The target was a bacterial polymerase beta nucleotidyltransferase domain-containing protein.

Target sequence: MNGELKPEYRRRIIEILTANPKVERVVLFGSRARGEARPASDVDLALYGKDLTLADLARFQAELEETDIPQRIDLILADAIDNLSLRNQIETEGIEWFRRRREEAVP

Starting nanobody, numbered sequentially along the chain: EVQLQASGGGLVQPGGSLRLSCAASGISVDAYRMSWYRQAPGKQREVVATITKYNIKMYQDSVEGRFTISRDMAKNTVYLQMNSLKPEDTAVYFCNARLFGAPSENYWGQGTQVTVSS

Folding the sequences together gives this model.
């Protein structure tokens, strides 16, 4: 039993999300992060970035809707999470799909 | 057959309050991503508030702290409580229910007019 998302779908999702420079981190959570997913399970993603807005999420979801990815993709702003249980789930079980790297300043 | 019936709009003075209702049939409001959008004259429709199946509530920056999205499962209804209304909140407000995927599900209610005017 392998509930892993196809690598090509993951890559495409990351490309869409990270084209916006406001996105600093993308973290998978939910059943897929726990290893309990079935092929049809939702893709639950928490987006990190201090400048991300609900309008940004709406645009991402419209772009994702135009893909041929069959799974349902649910995006949340990580800063909006006030549920301790969900926050702990993401912190302990979440799988980081992307972290934006910045080259450190060189003197 | 999915129907979203939005109501509760009206004319209020600045600083006033309104509660919008979106009564759903054909879906359960806890299974969908439920959102309120608004469209002011000459502007594109914009998302104002969203509540997810995880009960995560997200707001446009301009309304955070003033607007509250919620749902009542017994009535299968989503609400938008709008406090401290400003003239720039004047718009037609729409209820939306979505599931993203292939195939996606995307349902819209009729608009309800909110006018904030002195």

All structures and effects described here were predicted by computation, and none was checked in the laboratory.

## Mutant 1: K53G

K53G, in CDR2, ranked far worse than the starting nanobody. Binder K53 had formed a salt bridge with target D42, and with glycine there the complex could not be modelled reliably. The positive charge probably mattered beside this acidic loop residue, although added backbone flexibility may also have hurt.

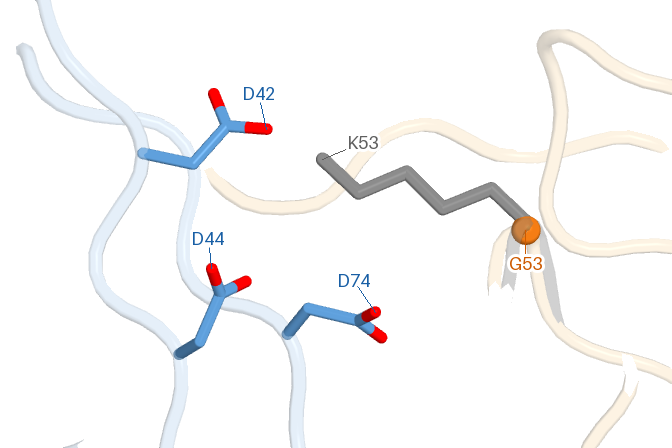
K53G is overlaid on the earlier pose near target D42, D44 and D74, with the old side chain gray, the new one orange and target residues blue. Here and below, any dashes link polar atoms that lie close in one sampled model; the text follows the consensus of the predictions, so the two can differ.

## Mutant 2: F100L

F100L, in CDR3, was predicted to bind more tightly and became the current lead. Phenylalanine had rested against target Q61, whereas leucine also reached L64, E65 and I73 and formed a backbone hydrogen bond with I73. The smaller side chain apparently let the loop settle closer, outweighing a lost hydrogen bond between binder S104 and target E65.

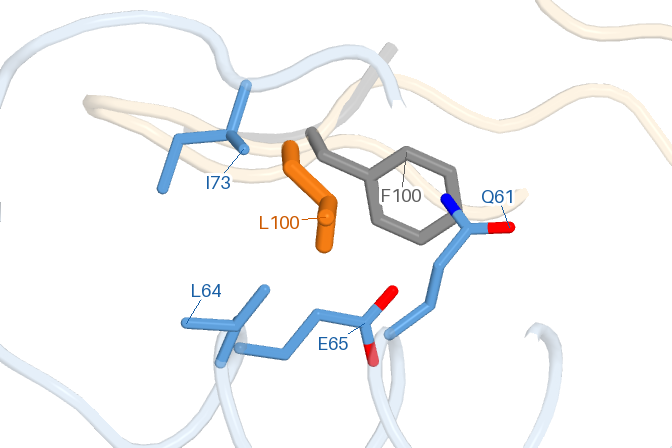
F100L is shown with target Q61, L64, E65 and I73.

## Mutant 3: K53N + I56Y + K57Y

K53N + I56Y + K57Y ranked far below the current lead and gave no dependable binding geometry. Binder K53 had paired with target D42 and D44, I56 had lain against I76, A80 and L86, and K57 had only grazed A80. Lost charge or aromatic crowding could have been responsible.

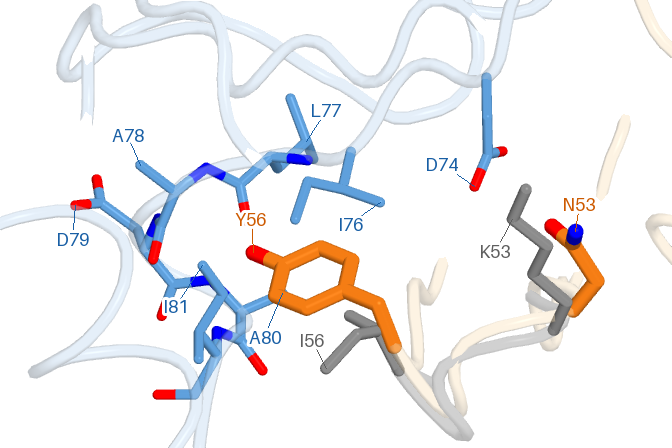
I56Y and K53N are overlaid on the earlier pose near target D74, I76, A80 and I81.

## Mutant 4: I56L + M58V + L100E

Predicted binding was much weaker with I56L + M58V + L100E, and the nanobody's placement became uncertain. All three original side chains had met hydrophobic surface, with M58 covering target L54, L57, I76 and L77. Glutamate plausibly suited the site beside target L64, I73 and acidic E65 poorly, but its effect was not isolated.

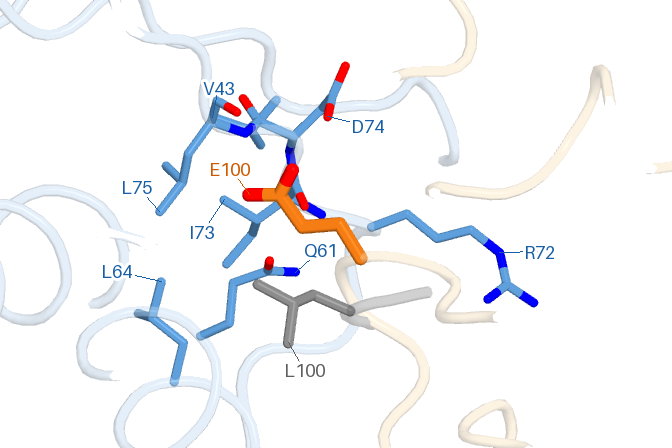
L100E is overlaid on the earlier pose near target Q61, L64 and I73.

## Mutant 5: I56V

I56V ranked better and joined F100L in the current lead. Valine kept the contacts with target I76 and A80 and exchanged L86 for I81. This nonpolar patch seemed to accommodate the shorter branched side chain more comfortably.

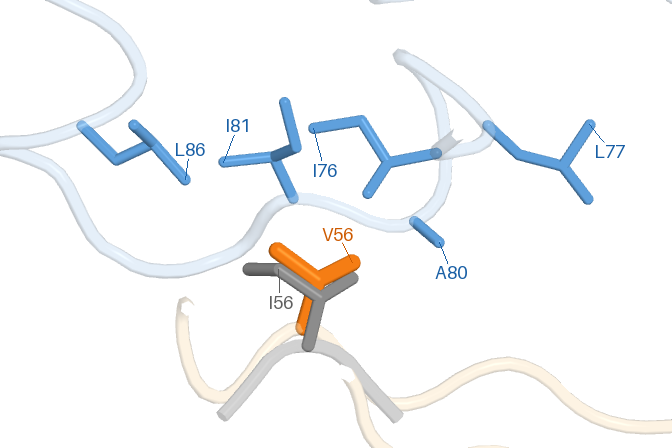
I56V is shown with target I76, A80, I81 and L86.

## Mutant 6: R98L + P103D + S104T

The CDR3 replacements R98L + P103D + S104T tightened predicted binding, and all were carried forward. Binder D103 gained a backbone hydrogen bond to target R72, where proline had made no lasting contact, and T104 stayed against target E65. Leucine at 98 gave up the salt bridge to E65 and merely brushed Q61, so that bridge was dispensable in this combination.

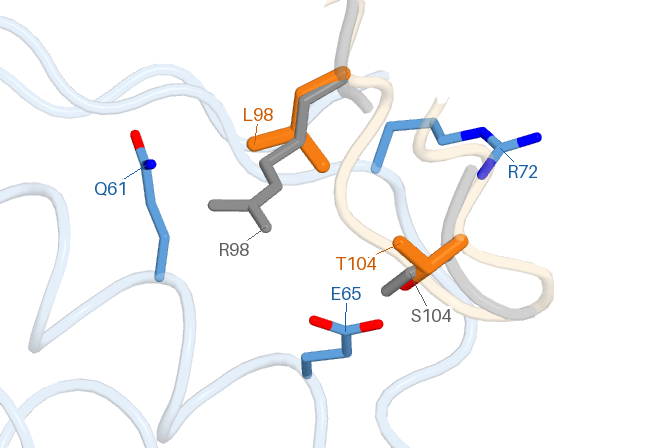
R98L and S104T are shown with target Q61, E65 and R72.

## Mutant 7: R33H + T52R + T104K

R33H + T52R + T104K ranked far worse. Binder R52 took over R33's salt bridge to target D74 and its hydrogen bond to the L75 backbone, while H33 hydrogen-bonded to D74 and K104 hardly reached E65. Binder Y54, V56 and M58 all lost some packing, suggesting that the new arrangement disturbed CDR2.

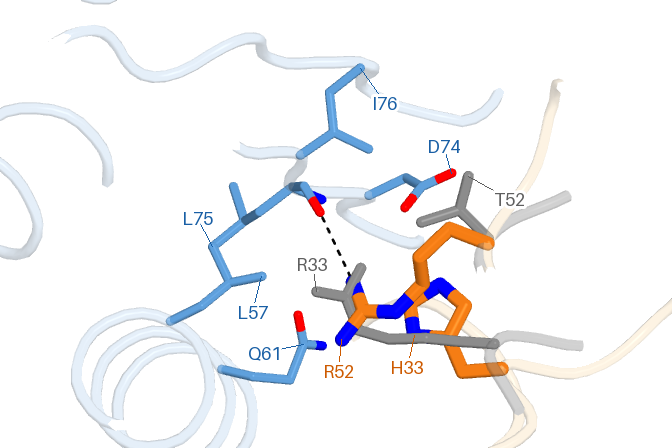
R33H and T52R are shown with target D74, L75 and I76.

## Mutant 8: R33T

R33T, in CDR1, left the ranking essentially unchanged and was not kept. Threonine surrendered arginine's bonds to target Q61, D74 and L75, and binder M58 left target L54. New contacts from binder K53 to target D74 and framework V47 to target A58 may have compensated. Even a well-connected residue could thus be replaceable.

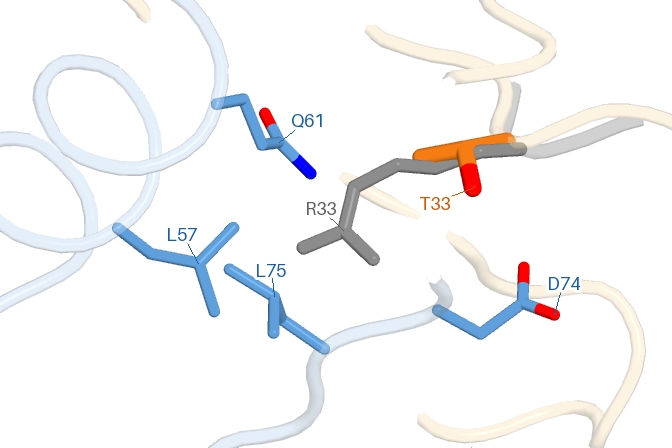
R33T is shown with target Q61, D74 and L75.

## Mutant 9: R33Y + L98Q + L99W

With R33Y + L98Q + L99W, the nanobody was predicted to bind much more weakly. Tyrosine lacked the salt bridge to target D74, and tryptophan stayed against R72 but lost the backbone hydrogen bond to it, while glutamine gained a hydrogen bond to E65. Since R33T had shed the same bridge harmlessly, aromatic bulk or the polar residue at 98 seemed a likelier cause.

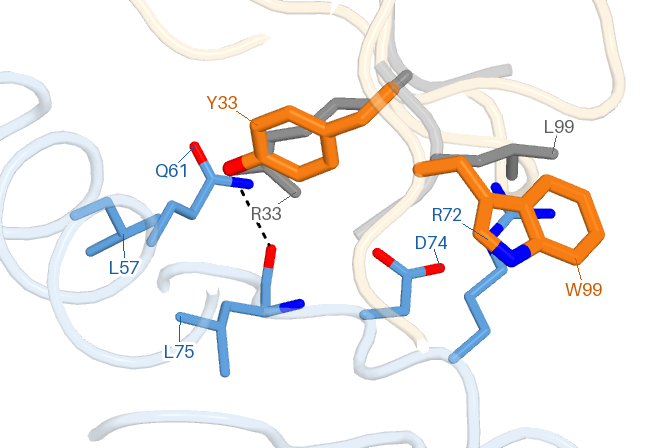
R33Y and L99W are shown with target Q61, R72, D74 and L75.

## Mutant 10: Y59R + G101T + D103T

Y59R + G101T + D103T ranked much worse. Binder T101 pressed against target Q71 and R72, T103 lost aspartate's backbone hydrogen bond to R72, and position 59 remained peripheral. Replacing glycine may have strained CDR3, and removing a negative charge near the target arginine may have added to the cost.

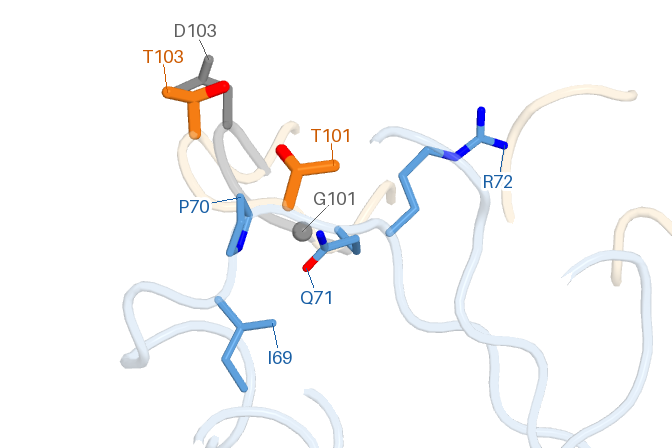
G101T and D103T are shown with target I69, P70, Q71 and R72.

## Mutant 11: T50Q + Y54F + L99V

Weaker binding was predicted for T50Q + Y54F + L99V. Glutamine added a hydrogen bond to target Q61, but phenylalanine lost tyrosine's bond to D44, and valine lost the backbone bond to R72. Binder M58 also slipped off target L54. The decline could not be assigned to any one replacement.

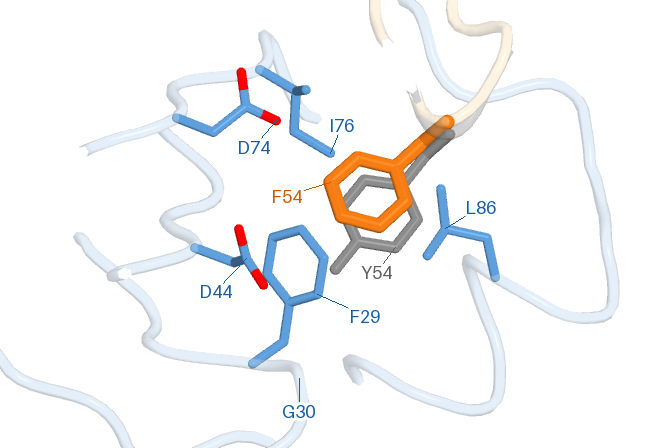
Y54F is shown with target F29, D44 and L86.

## Mutant 12: R33T + Y54F + A102G

R33T + Y54F + A102G ranked better and became the current lead. With R33 gone, target D74 formed a salt bridge with binder K53 and touched F54, which still lay against target F29 and D44. Binder G102 kept the backbone hydrogen bond with target I69, while neighboring G101 gained one to R72. R33T alone had been neutral, so the gain presumably required at least one of its companions.

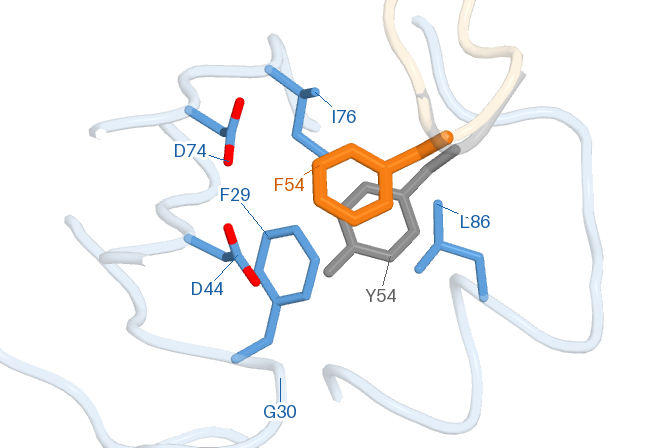
Y54F is shown with target F29, D44 and D74.

## Mutant 13: T33R + G102A + T104S

T33R + G102A + T104S, each a return to the starting residue, ranked far worse. Arginine reclaimed target D74, binder K53 switched from D74 to D44, and G101 lost its bond to target R72. Alanine's contact with target P70 and serine's hydrogen bond to E65 evidently did not make up for the rearrangement.

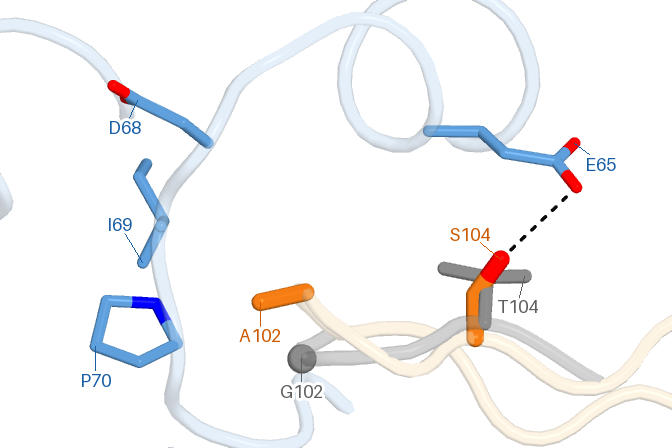
G102A and T104S are shown with target E65, I69 and P70.

## Mutant 14: F54S + L100Y + E105P

F54S + L100Y + E105P was expected to bind more weakly. Serine scarcely reached target F29, where the aromatic ring had rested, and proline removed a salt bridge to R72. Tyrosine lost leucine's contacts with target Q61, L64, E65 and I73, perhaps because it was too large for that site.

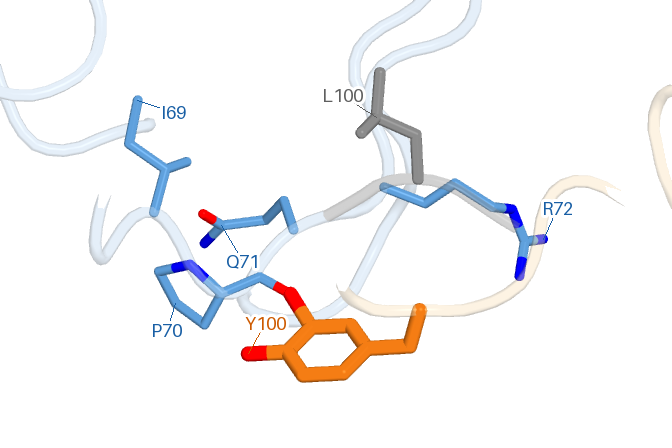
L100Y is shown near target P70 and R72, with the old binder overlaid on the new pose.

## Mutant 15: Y59S + L100I + G101L

The ranking fell sharply with Y59S + L100I + G101L. Isoleucine retained leucine's contacts except target E65, and serine stayed at the interface's edge. Binder L101 lay against target Q71 and R72, but R72 lost both its backbone bond from position 101 and its salt bridge with binder E105. As with G101T, a side chain here may have distorted the loop.

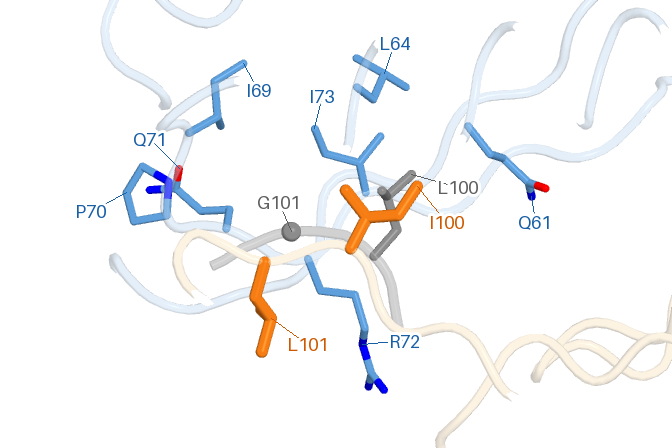
L100I and G101L are shown with target Q61, L64, Q71, R72 and I73.

## Mutant 16: T50N + Y59G + L98F

T50N + Y59G + L98F ranked far worse. Binder positions 50 and 59 remained by target L54, and position 98 by Q61. Binder Q60 even gained hydrogen bonds to the target backbone at L54 and A55, so the contacts did not explain the result.

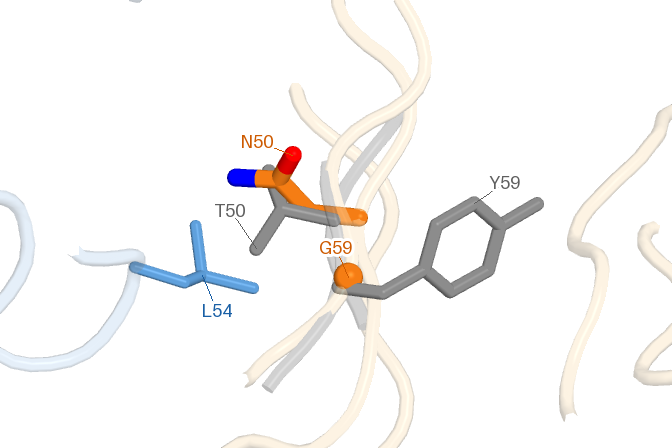
T50N and Y59G are shown with target L54.

## Mutant 17: Y59L + L100F + G102P

Much weaker binding was predicted for Y59L + L100F + G102P, and no convincing complex emerged. Phenylalanine reversed the earlier favorable replacement beside target L64 and I73. Proline, rigid and lacking an amide hydrogen, may also have prevented glycine's backbone pairing with target I69.

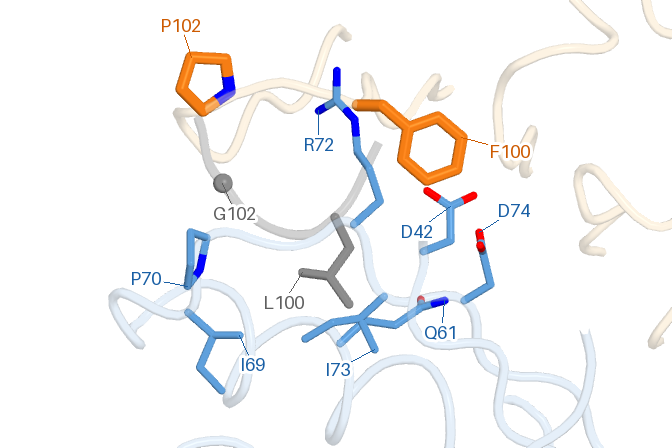
L100F and G102P are overlaid on the earlier pose near target Q61, I69, P70 and I73.

## Mutant 18: L99A

L99A ranked about level with the current lead and was not adopted. Alanine still touched target R72 and added a backbone hydrogen bond to it, suggesting that leucine's extra bulk was unnecessary.

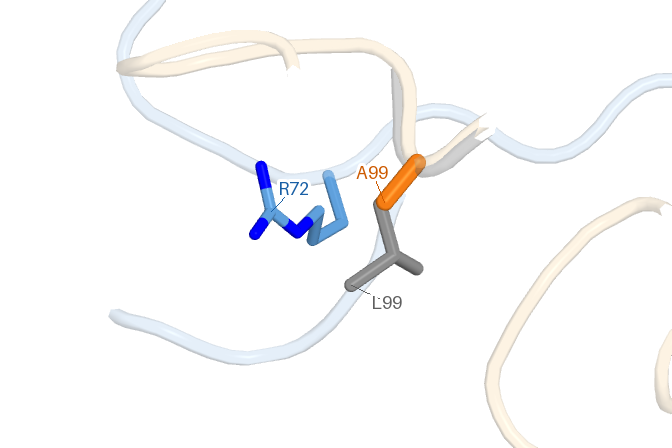
L99A is shown with target R72.

## What the predictions favored

The best design was mutant 12, which carried R33T + Y54F + I56V + R98L + F100L + A102G + P103D + S104T. It ranked far better than the start, with a confidently modelled interface.

Final sequence: EVQLQASGGGLVQPGGSLRLSCAASGISVDAYTMSWYRQAPGKQREVVATITKFNVKMYQDSVEGRFTISRDMAKNTVYLQMNSLKPEDTAVYFCNALLLGGDTENYWGQGTQVTVSS

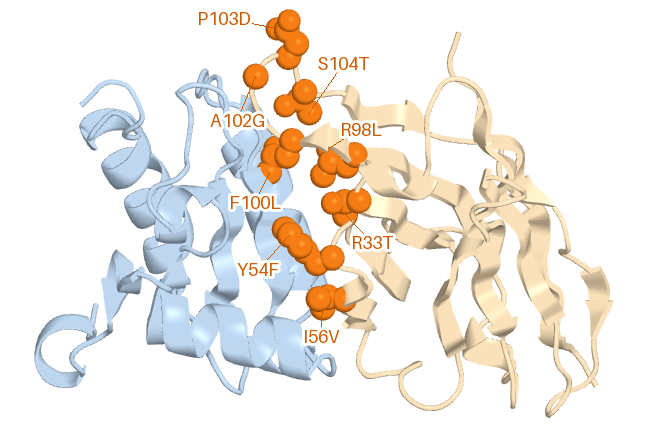
The final complex is shown with the target pale blue, the binder pale orange and side chains that differ from the start as orange spheres.

In CDR2, the predictions favored lysine at 53 facing target D42 and D74, an aromatic ring at 54 against F29, and hydrophobic residues at 56 and 58 over L57, I76, L77, A80 and I81. Valine at 56 helped on its own. In CDR1, threonine sufficed at 33.

In CDR3, they favored leucine at 100, between the target's Q61–E65 helix and I73 on the adjacent strand. Glycines at 101 and 102 made backbone bonds to target R72 and I69, while binder E105 complemented the charge of R72.

The predictions argued most directly against removing binder K53 or retaining phenylalanine at 100. On evidence from combined replacements only, they also favored avoiding glutamate or tyrosine at 100, side chains at 101, proline at 102 and replacement of Y59, despite its slight contact with the target.